# Editing a helical minibinder against a Paeniclostridium sordellii DUF3786 protein

The starting design is an 86-residue helical minibinder with no well-defined position on its target, a DUF3786 domain-containing protein from Paeniclostridium sordellii. Every structure and binding verdict here comes from computation rather than experiment.

Target (possibly one domain of the protein): IRFLINGIYKNQTNIYLSYKETAGGYVYYSNFKSRTIKPFINRYKDNCDLLKKHMEKIKAEKLDMGDISYKVSFLNEVYVVFILWYGDEEFEAEGNILFDSNINSYFNAEDLAVIPDIILNNLK

Starting binder: SDSEQEEFVREYAESLAFFAGPDVRDVAIFAILFVFKIANGEADDGDEEELAKKLSGLSDLAKRAVLILMRFTSPELERAARAASQ

A model of the two together, with the target as the first chain:
């Protein structure tokens, strides 16, 4: 058992950071967006019921952000928020992926980018 | 204790396999135990080679998932990685 886990503050902060706001995230953001945010939007923008079904299957927590949003617990260590804003006649659909700020104690930007990719791959 | 350690290893490996696929479970177990061997000064070149072989059998995404998990089980590696990223 990791004895430093017992000494590390693991609680969620419920303060969410965009990838750009993470250490080094601004530099890597273009790759992050193309690997994660864009596929997420494209997959679900026209099928929110599918998003709901997929997120409920992994027991994600529904949040009240954007038009539809969910928080995913990854290994009870990292908490990732997926947000979708539906499109209409005036605006294309948008989306974002946020992280609970507790990740500042665990990850650099390159490693952090992998986690939403893993989650999205599981949402099939 | 040893039974608590085994339960920890199993729980983390199953959680990772849930997200990254069943192929990852046994590799994750080996990887966590390898981290414990390093911490105890018990790892050798054969262990490292076997881990590399097991990782090479995984997709890139699954391999990265196992490496992230190893970071959660090694406070020294986690601390060093965090310092290097600043």
């Amino acid at each position: 058992i990791r004895f430093l886990i017992n000494g590390i503050y693991k609680n969620q902060t419920n303060i969410y950071l965009s990838y750009k706001e993470t250490a080094g995230g601004y530099v890597y953001y273009s790759n992050f967006k193309s690997r994660t945010i864009k596929p997420f939007i494209n997959r679900y923008k026209d099928n929110c019921d599918l998003l709901k079904k997929h997120m409920e299957k992994i027991k994600a927590e529904k949040l009240d952000m954007g038009d539809i949003s969910y928080k995913v617990s990854f290994l009870n260590e990292v908490y990732v928020v997926f947000i979708l804003w539906y499109g209409d006649e005036e605006f294309e659909a948008e989306g974002n992926i946020l992280f609970d700020s507790n990740i500042n104690s665990y990850f650099n930007a390159e490693d952090l980018a992998v986690i939403p990719d893993i989650i999205l791959n599981n949402l099939k | 204790s040893d039974s608590e350690q085994e339960e920890f290893v199993r729980e983390y490996a199953e959680s990772l396999a849930f997200f990254a696929g069943p192929d990852v479970r046994d590799v994750a177990i080996f990887a966590i135990l390898f981290v414990f061997k390093i911490a105890n000064g018990e790892a050798d070149d054969g262990d490292e080679e076997e881990l590399a072989k097991k990782l090479s059998g995984l997709s890139d995404l699954a391999k990265r998932a196992v490496l992230i998990l190893m970071r959660f089980t090694s406070p020294e590696l986690e601390r060093a990685a965090r310092a290097a990223s600043q």

Each candidate is built from, and compared with, the best design so far, called the template. Edited positions are always the binder's.

## R64M and F72T

Both edits fall in helix 4, where neither old residue has an assignable partner. Bottom line: poorer predicted binding. The pair removes a charge and an aromatic ring, but with placement still uncertain, neither loss can be singled out.

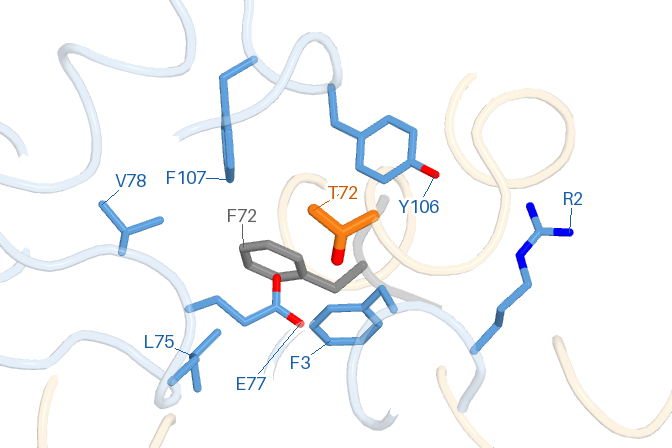
F72T near target L75, Y106 and F107, with the old side chain gray, the new one orange and target residues blue. The close-ups each come from a single predicted structure, whose polar contacts are dashed; the discussion ignores those that don't recur across predictions.

## E4F and F19E

Helix 1 gains a ring at one position and loses one at another, both without known contacts. The model estimates that this diminishes binding. No reliable pose emerges to show which edit matters.

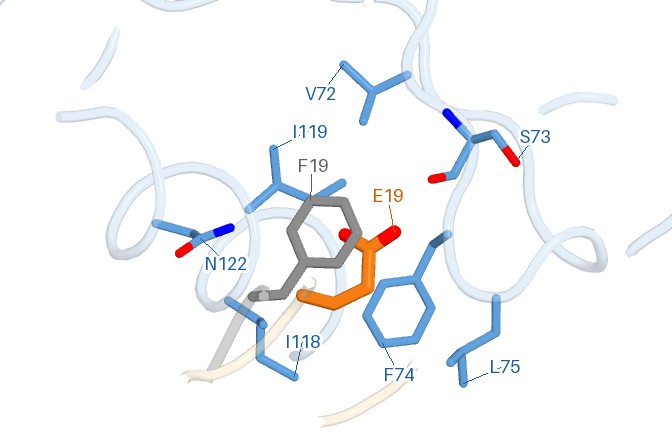
F19E near target V72, F74 and I119.

## F72H and T73V

These helix 4 neighbors, whose partners are unknown, become a more polar ring and a hydrophobic side chain. Predicted outcome: essentially no change in affinity. The binder remains unplaced, though histidine may retain some of what phenylalanine offers.

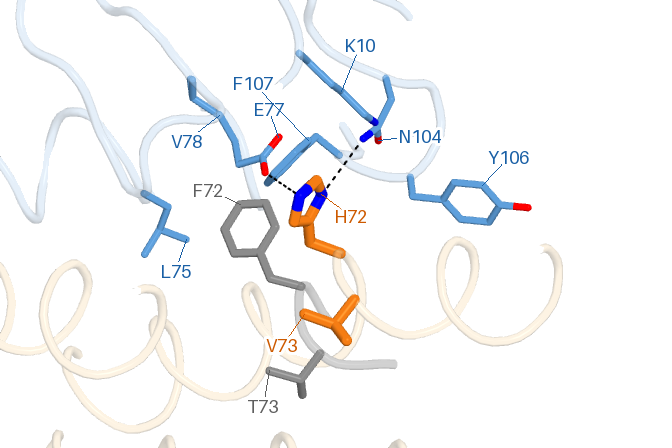
F72H and T73V near target L75, Y106 and F107.

## F72E

Here F72, with no established contact, is changed alone to an acid. This variant is predicted to bind the target worse. Its pose is unresolved, but the results so far suggest that position 72 prefers a ring.

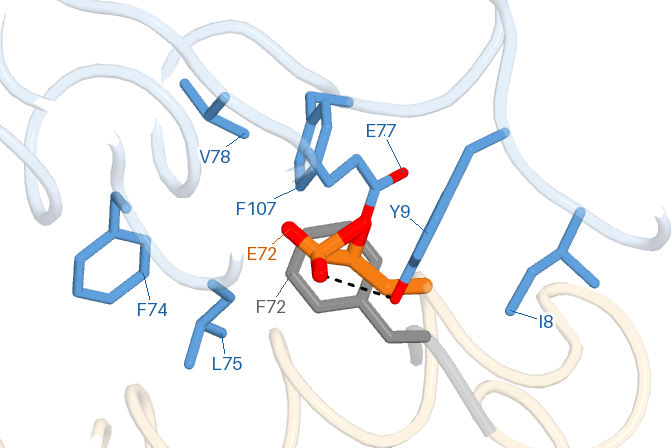
F72E near target Y9, L75 and F107.

## E78M

E78 in helix 4 has no identifiable partner and becomes a flexible hydrophobic residue. In short, predicted binding is about the same. No dependable interface appears, and the acid seems dispensable.

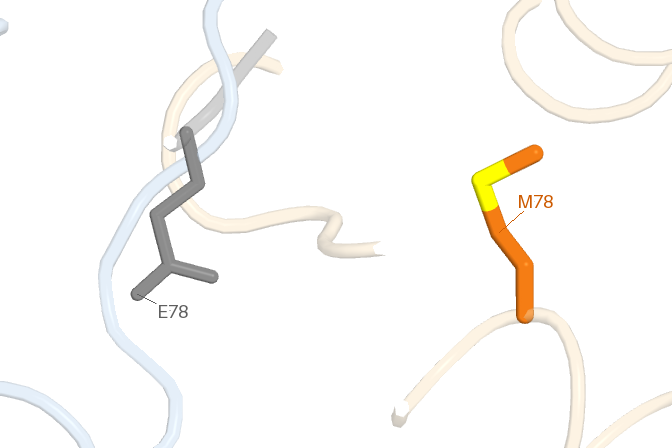
E78M, with the old binder laid onto the new pose and no target residue close enough to draw.

## Q5H and S74G

These edits replace polar residues in helices 1 and 4, neither with known contacts. The model estimates no real change in binding. Placement stays ambiguous, so this says little beyond the pair being tolerated.

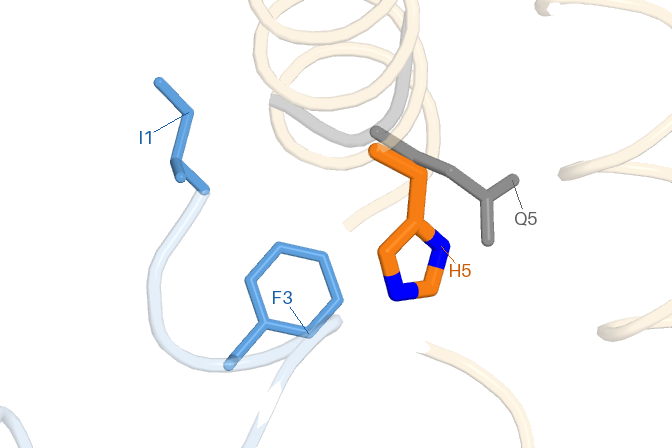
Q5H near target I1 and F3.

## L16E and F72P

Two hydrophobic residues without assigned partners, in helices 1 and 4, become an acid and a proline. The predicted outcome is a loss of affinity. There is no firm pose to interpret, but either added charge or proline's disruption of a helix could contribute.

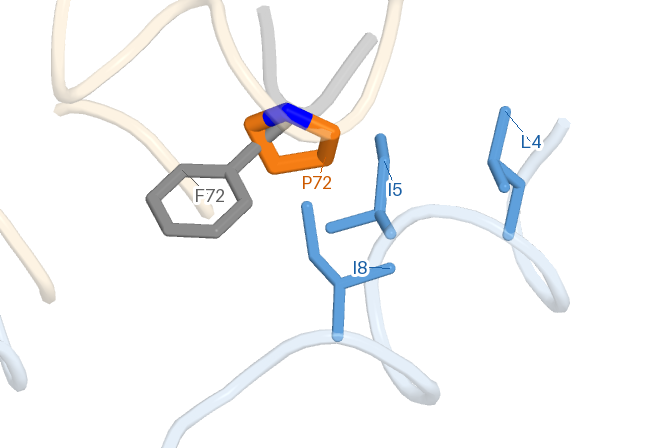
F72P near target L4, I5 and I8, with the old binder laid onto the new pose.

## S74A

S74 in helix 4, with no known partner, loses its hydroxyl. This variant is expected to bind about equally well. It remains unplaced and, like the glycine candidate, suggests that the hydroxyl contributes little.

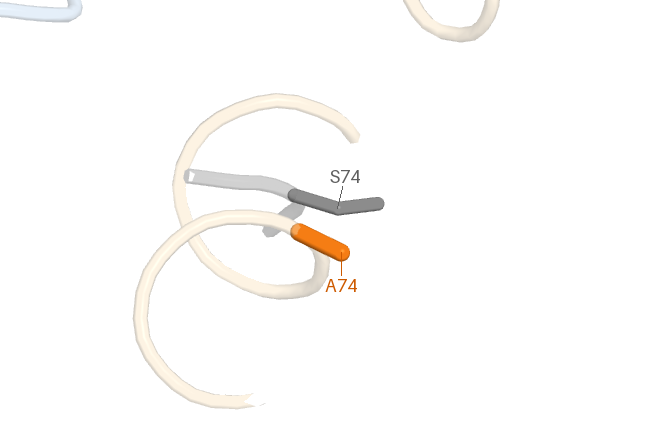
S74A, with no target residue close enough to draw.

## L16A

L16 in helix 1, whose contacts are undetermined, shrinks to alanine. The upshot is poorer predicted binding. Both candidates lacking this leucine fall behind, so its bulk may support the fold or an interface that is still unresolved.

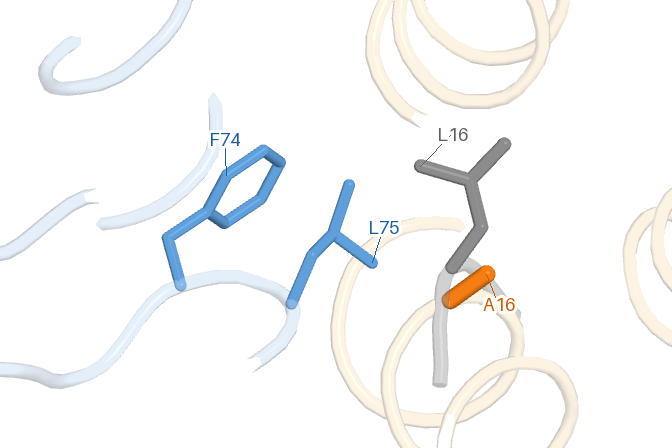
L16A near target F74 and L75.

## I68K

I68 in helix 4 has no assigned contact and takes on a positive charge. The model estimates diminished binding. The pose stays uncertain, but lysine would be costly if this position needs to be buried.

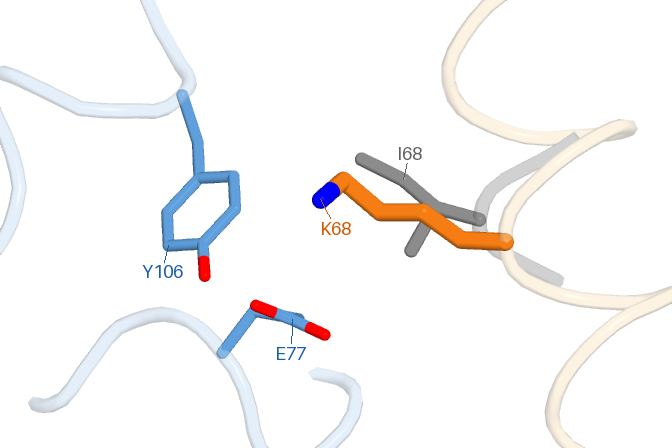
I68K near target E77 and Y106, with the old binder laid onto the new pose.

## E4R

This reverses the charge of E4 in helix 1, which has no known partner. Predicted affinity is essentially unchanged. The binder still finds no definite site, and the sign of this charge seems unimportant here.

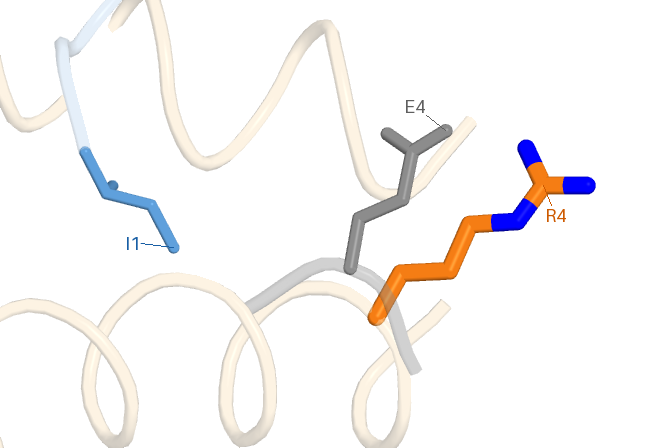
E4R near target I1.

## A65D and P75A

Helix 4 gains an acid and loses a proline, at positions without established contacts. This variant is expected to bind worse than the template. With two edits and no trustworthy pose, the cause stays open.

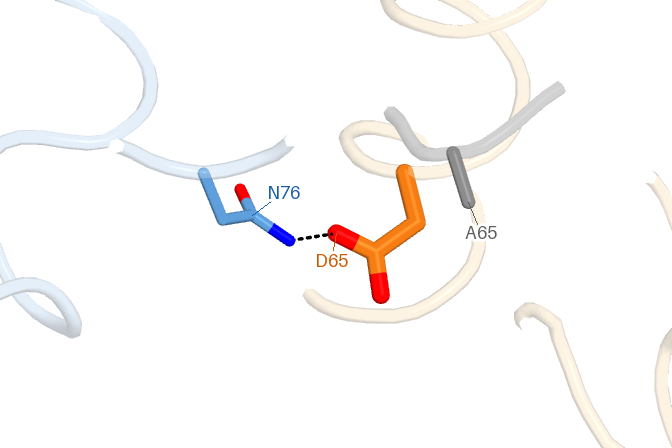
A65D near target N76, with the old binder laid onto the new pose.

## E78Q

E78, still without an assigned partner, becomes its neutral amide counterpart. Bottom line: predicted binding is about the same. Placement remains unclear, and as with methionine, the charge appears unnecessary.

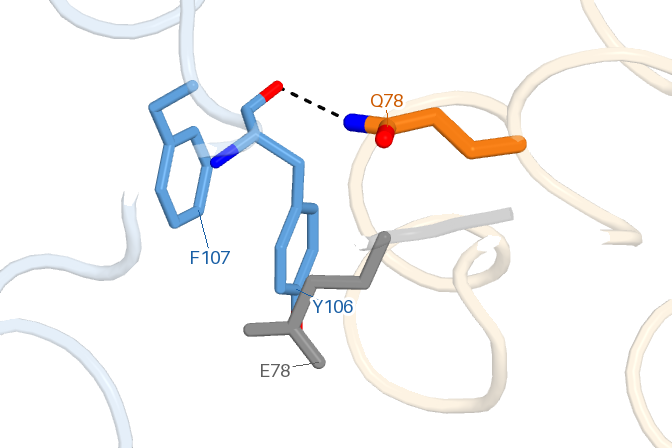
E78Q near target Y106 and F107.

## F19Y and F36W

Two phenylalanines without known contacts, in helices 1 and 2, become larger aromatics. The model estimates little or no change in binding, and the pose stays unsettled. Set beside the F19E candidate, this hints that position 19 prefers a ring, although neither edit is tested alone.

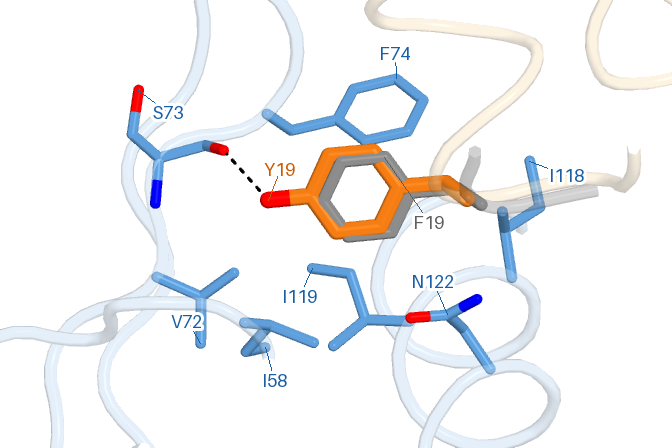
F19Y near target V72, F74 and I119.

## Y12Q and E76V

Y12 in helix 1 becomes a slimmer polar residue, and E76 in helix 4 turns hydrophobic. Neither has an assignable partner in the template, which is still the starting design. The predicted outcome is a large gain in affinity, and this candidate becomes the template.

The binder now has a defined pose. Q12 packs against target L75 and hydrogen bonds to its backbone and to target N76, where a strand meets a loop. V76 rests on target Y9, in another loop. Glutamine may fit that polar edge better than a bulky ring, while valine may spare the cost of burying an acid. The credit belongs to the pair.

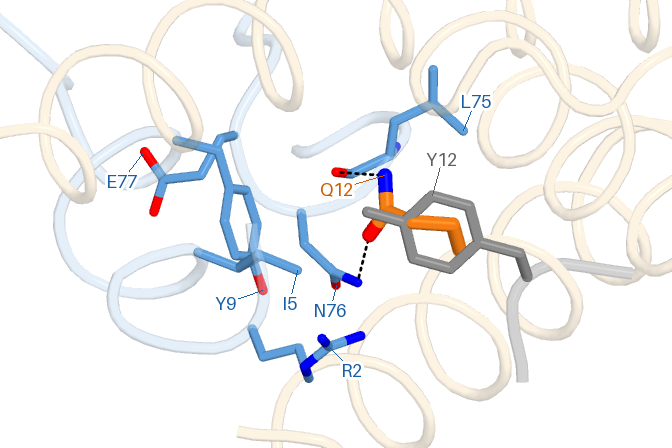
Y12Q near target Y9, L75 and N76.

## L69V

L69 in helix 4 lies against target L75, and the edit shortens it by one carbon. This variant is predicted to bind the target better, and it becomes the template. V69 touches the same leucine, so the contacts do not explain the gain. A smaller side chain may let the surrounding surfaces fit more closely.

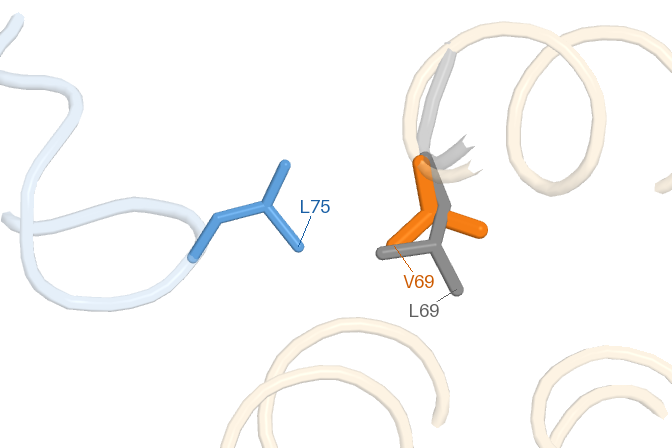
L69V beside target L75.

## P22E and L61R

P22 in helix 2 makes no consistent target contact, while L61 in helix 4 leans on I118 and N121 of a target helix. On balance, predicted binding is about the same, so the template stays.

E22 also lacks a steady partner. R61 keeps both packing contacts, adding a salt bridge to target D117 and a hydrogen bond to N121. These bonds may only repay the cost of shedding water, or P22E may offset a benefit.

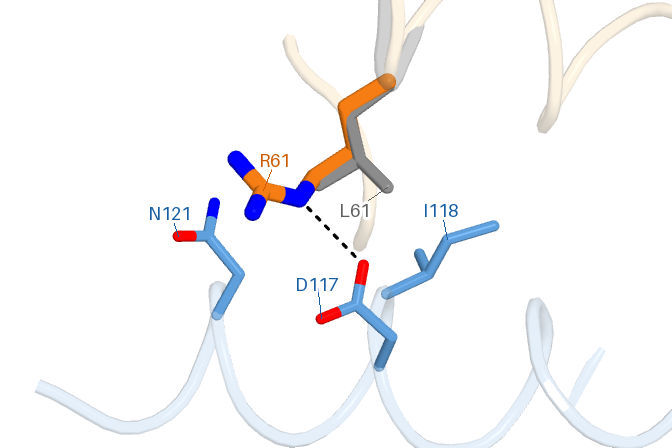
L61R beside target D117, I118 and N121.

## S15L, L61R and S74A

S15 in helix 1 touches target L75 and hydrogen bonds to its backbone. In helix 4, L61 rests on target I118 and N121, while S74 has no lasting contact. The model estimates that the three edits together boost binding, and all are carried forward.

L15 gives up the hydrogen bond but still packs on target L75, plausibly covering more of it. R61 again bonds with D117 and N121, though it no longer packs on I118. A74 has no steady partner.

Elsewhere, binder Q12 regains its hydrogen bond to target N76, and V76 picks up target I8. Binder E11 loses its hydrogen bond to target Y9, L16 leaves target F74, and F19 loses a backbone hydrogen bond to target N122. S15L is a tempting explanation, since the other edits appear in earlier neutral candidates, but those had different backgrounds and nothing isolates it.

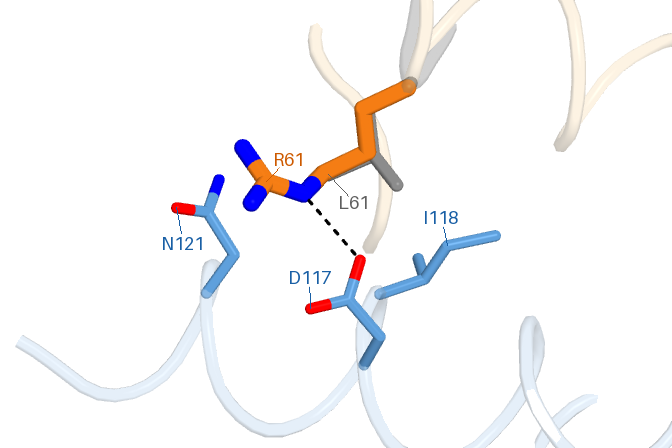
L61R beside target D117, I118 and N121.

## The resulting design

This last template is the best overall, carrying Y12Q, S15L, L61R, L69V, S74A and E76V. It has a confidently modelled interface and is predicted to bind far better than the start.

Final binder: SDSEQEEFVREQAELLAFFAGPDVRDVAIFAILFVFKIANGEADDGDEEELAKKLSGLSDRAKRAVLIVMRFTAPVLERAARAASQ

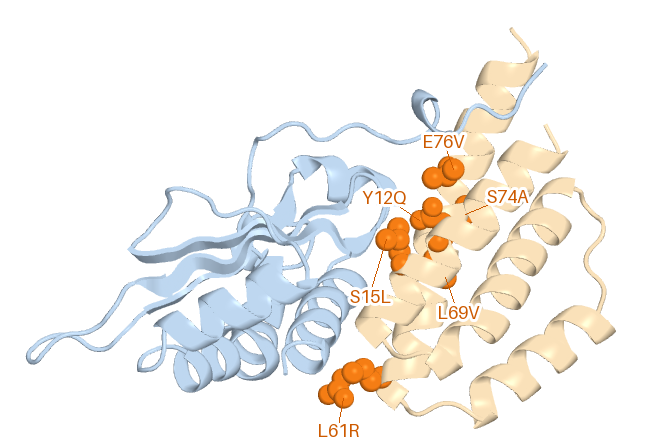
The final complex, with the target pale blue, the binder pale orange and side chains that differ from the start as orange spheres.

## What this target wants from a binder

The predictions favor a broad hydrophobic face built from helices 1 and 4. Binder F72 sits among target Y9, L75, V78, Y106 and F107, while F19 covers target V72, S73, F74, I119 and N122. Rings appear to suit both positions. I68 supplies aliphatic bulk against target F107, V114 and I115, and L15 meets target L75. Binder F8, V76, L77 and A80 together cover the target's N-terminal patch of F3, I5, I8 and Y9.

Around that core, the models favor matched polar groups. Binder Q12 hydrogen bonds to target Y9 and N76, and E11 also reaches N76. Binder arginines 61, 64 and 71 pair with target D117, E110 and D111, respectively, along one acidic helix. Such bonds do not guarantee a gain, as the first L61R candidate shows.

The predictions also favor valine over leucine at binder position 69 and keeping leucine at 16, although neither has a clear target contact in the final model. They argue against charge at 68 or 72 and, less certainly, against an acid at 16, 19 or 76 and threonine or proline at 72. Positions 74 and 78 look tolerant. Most of those warnings and tolerances come from candidates without a settled pose, so the structural reasons remain inferences.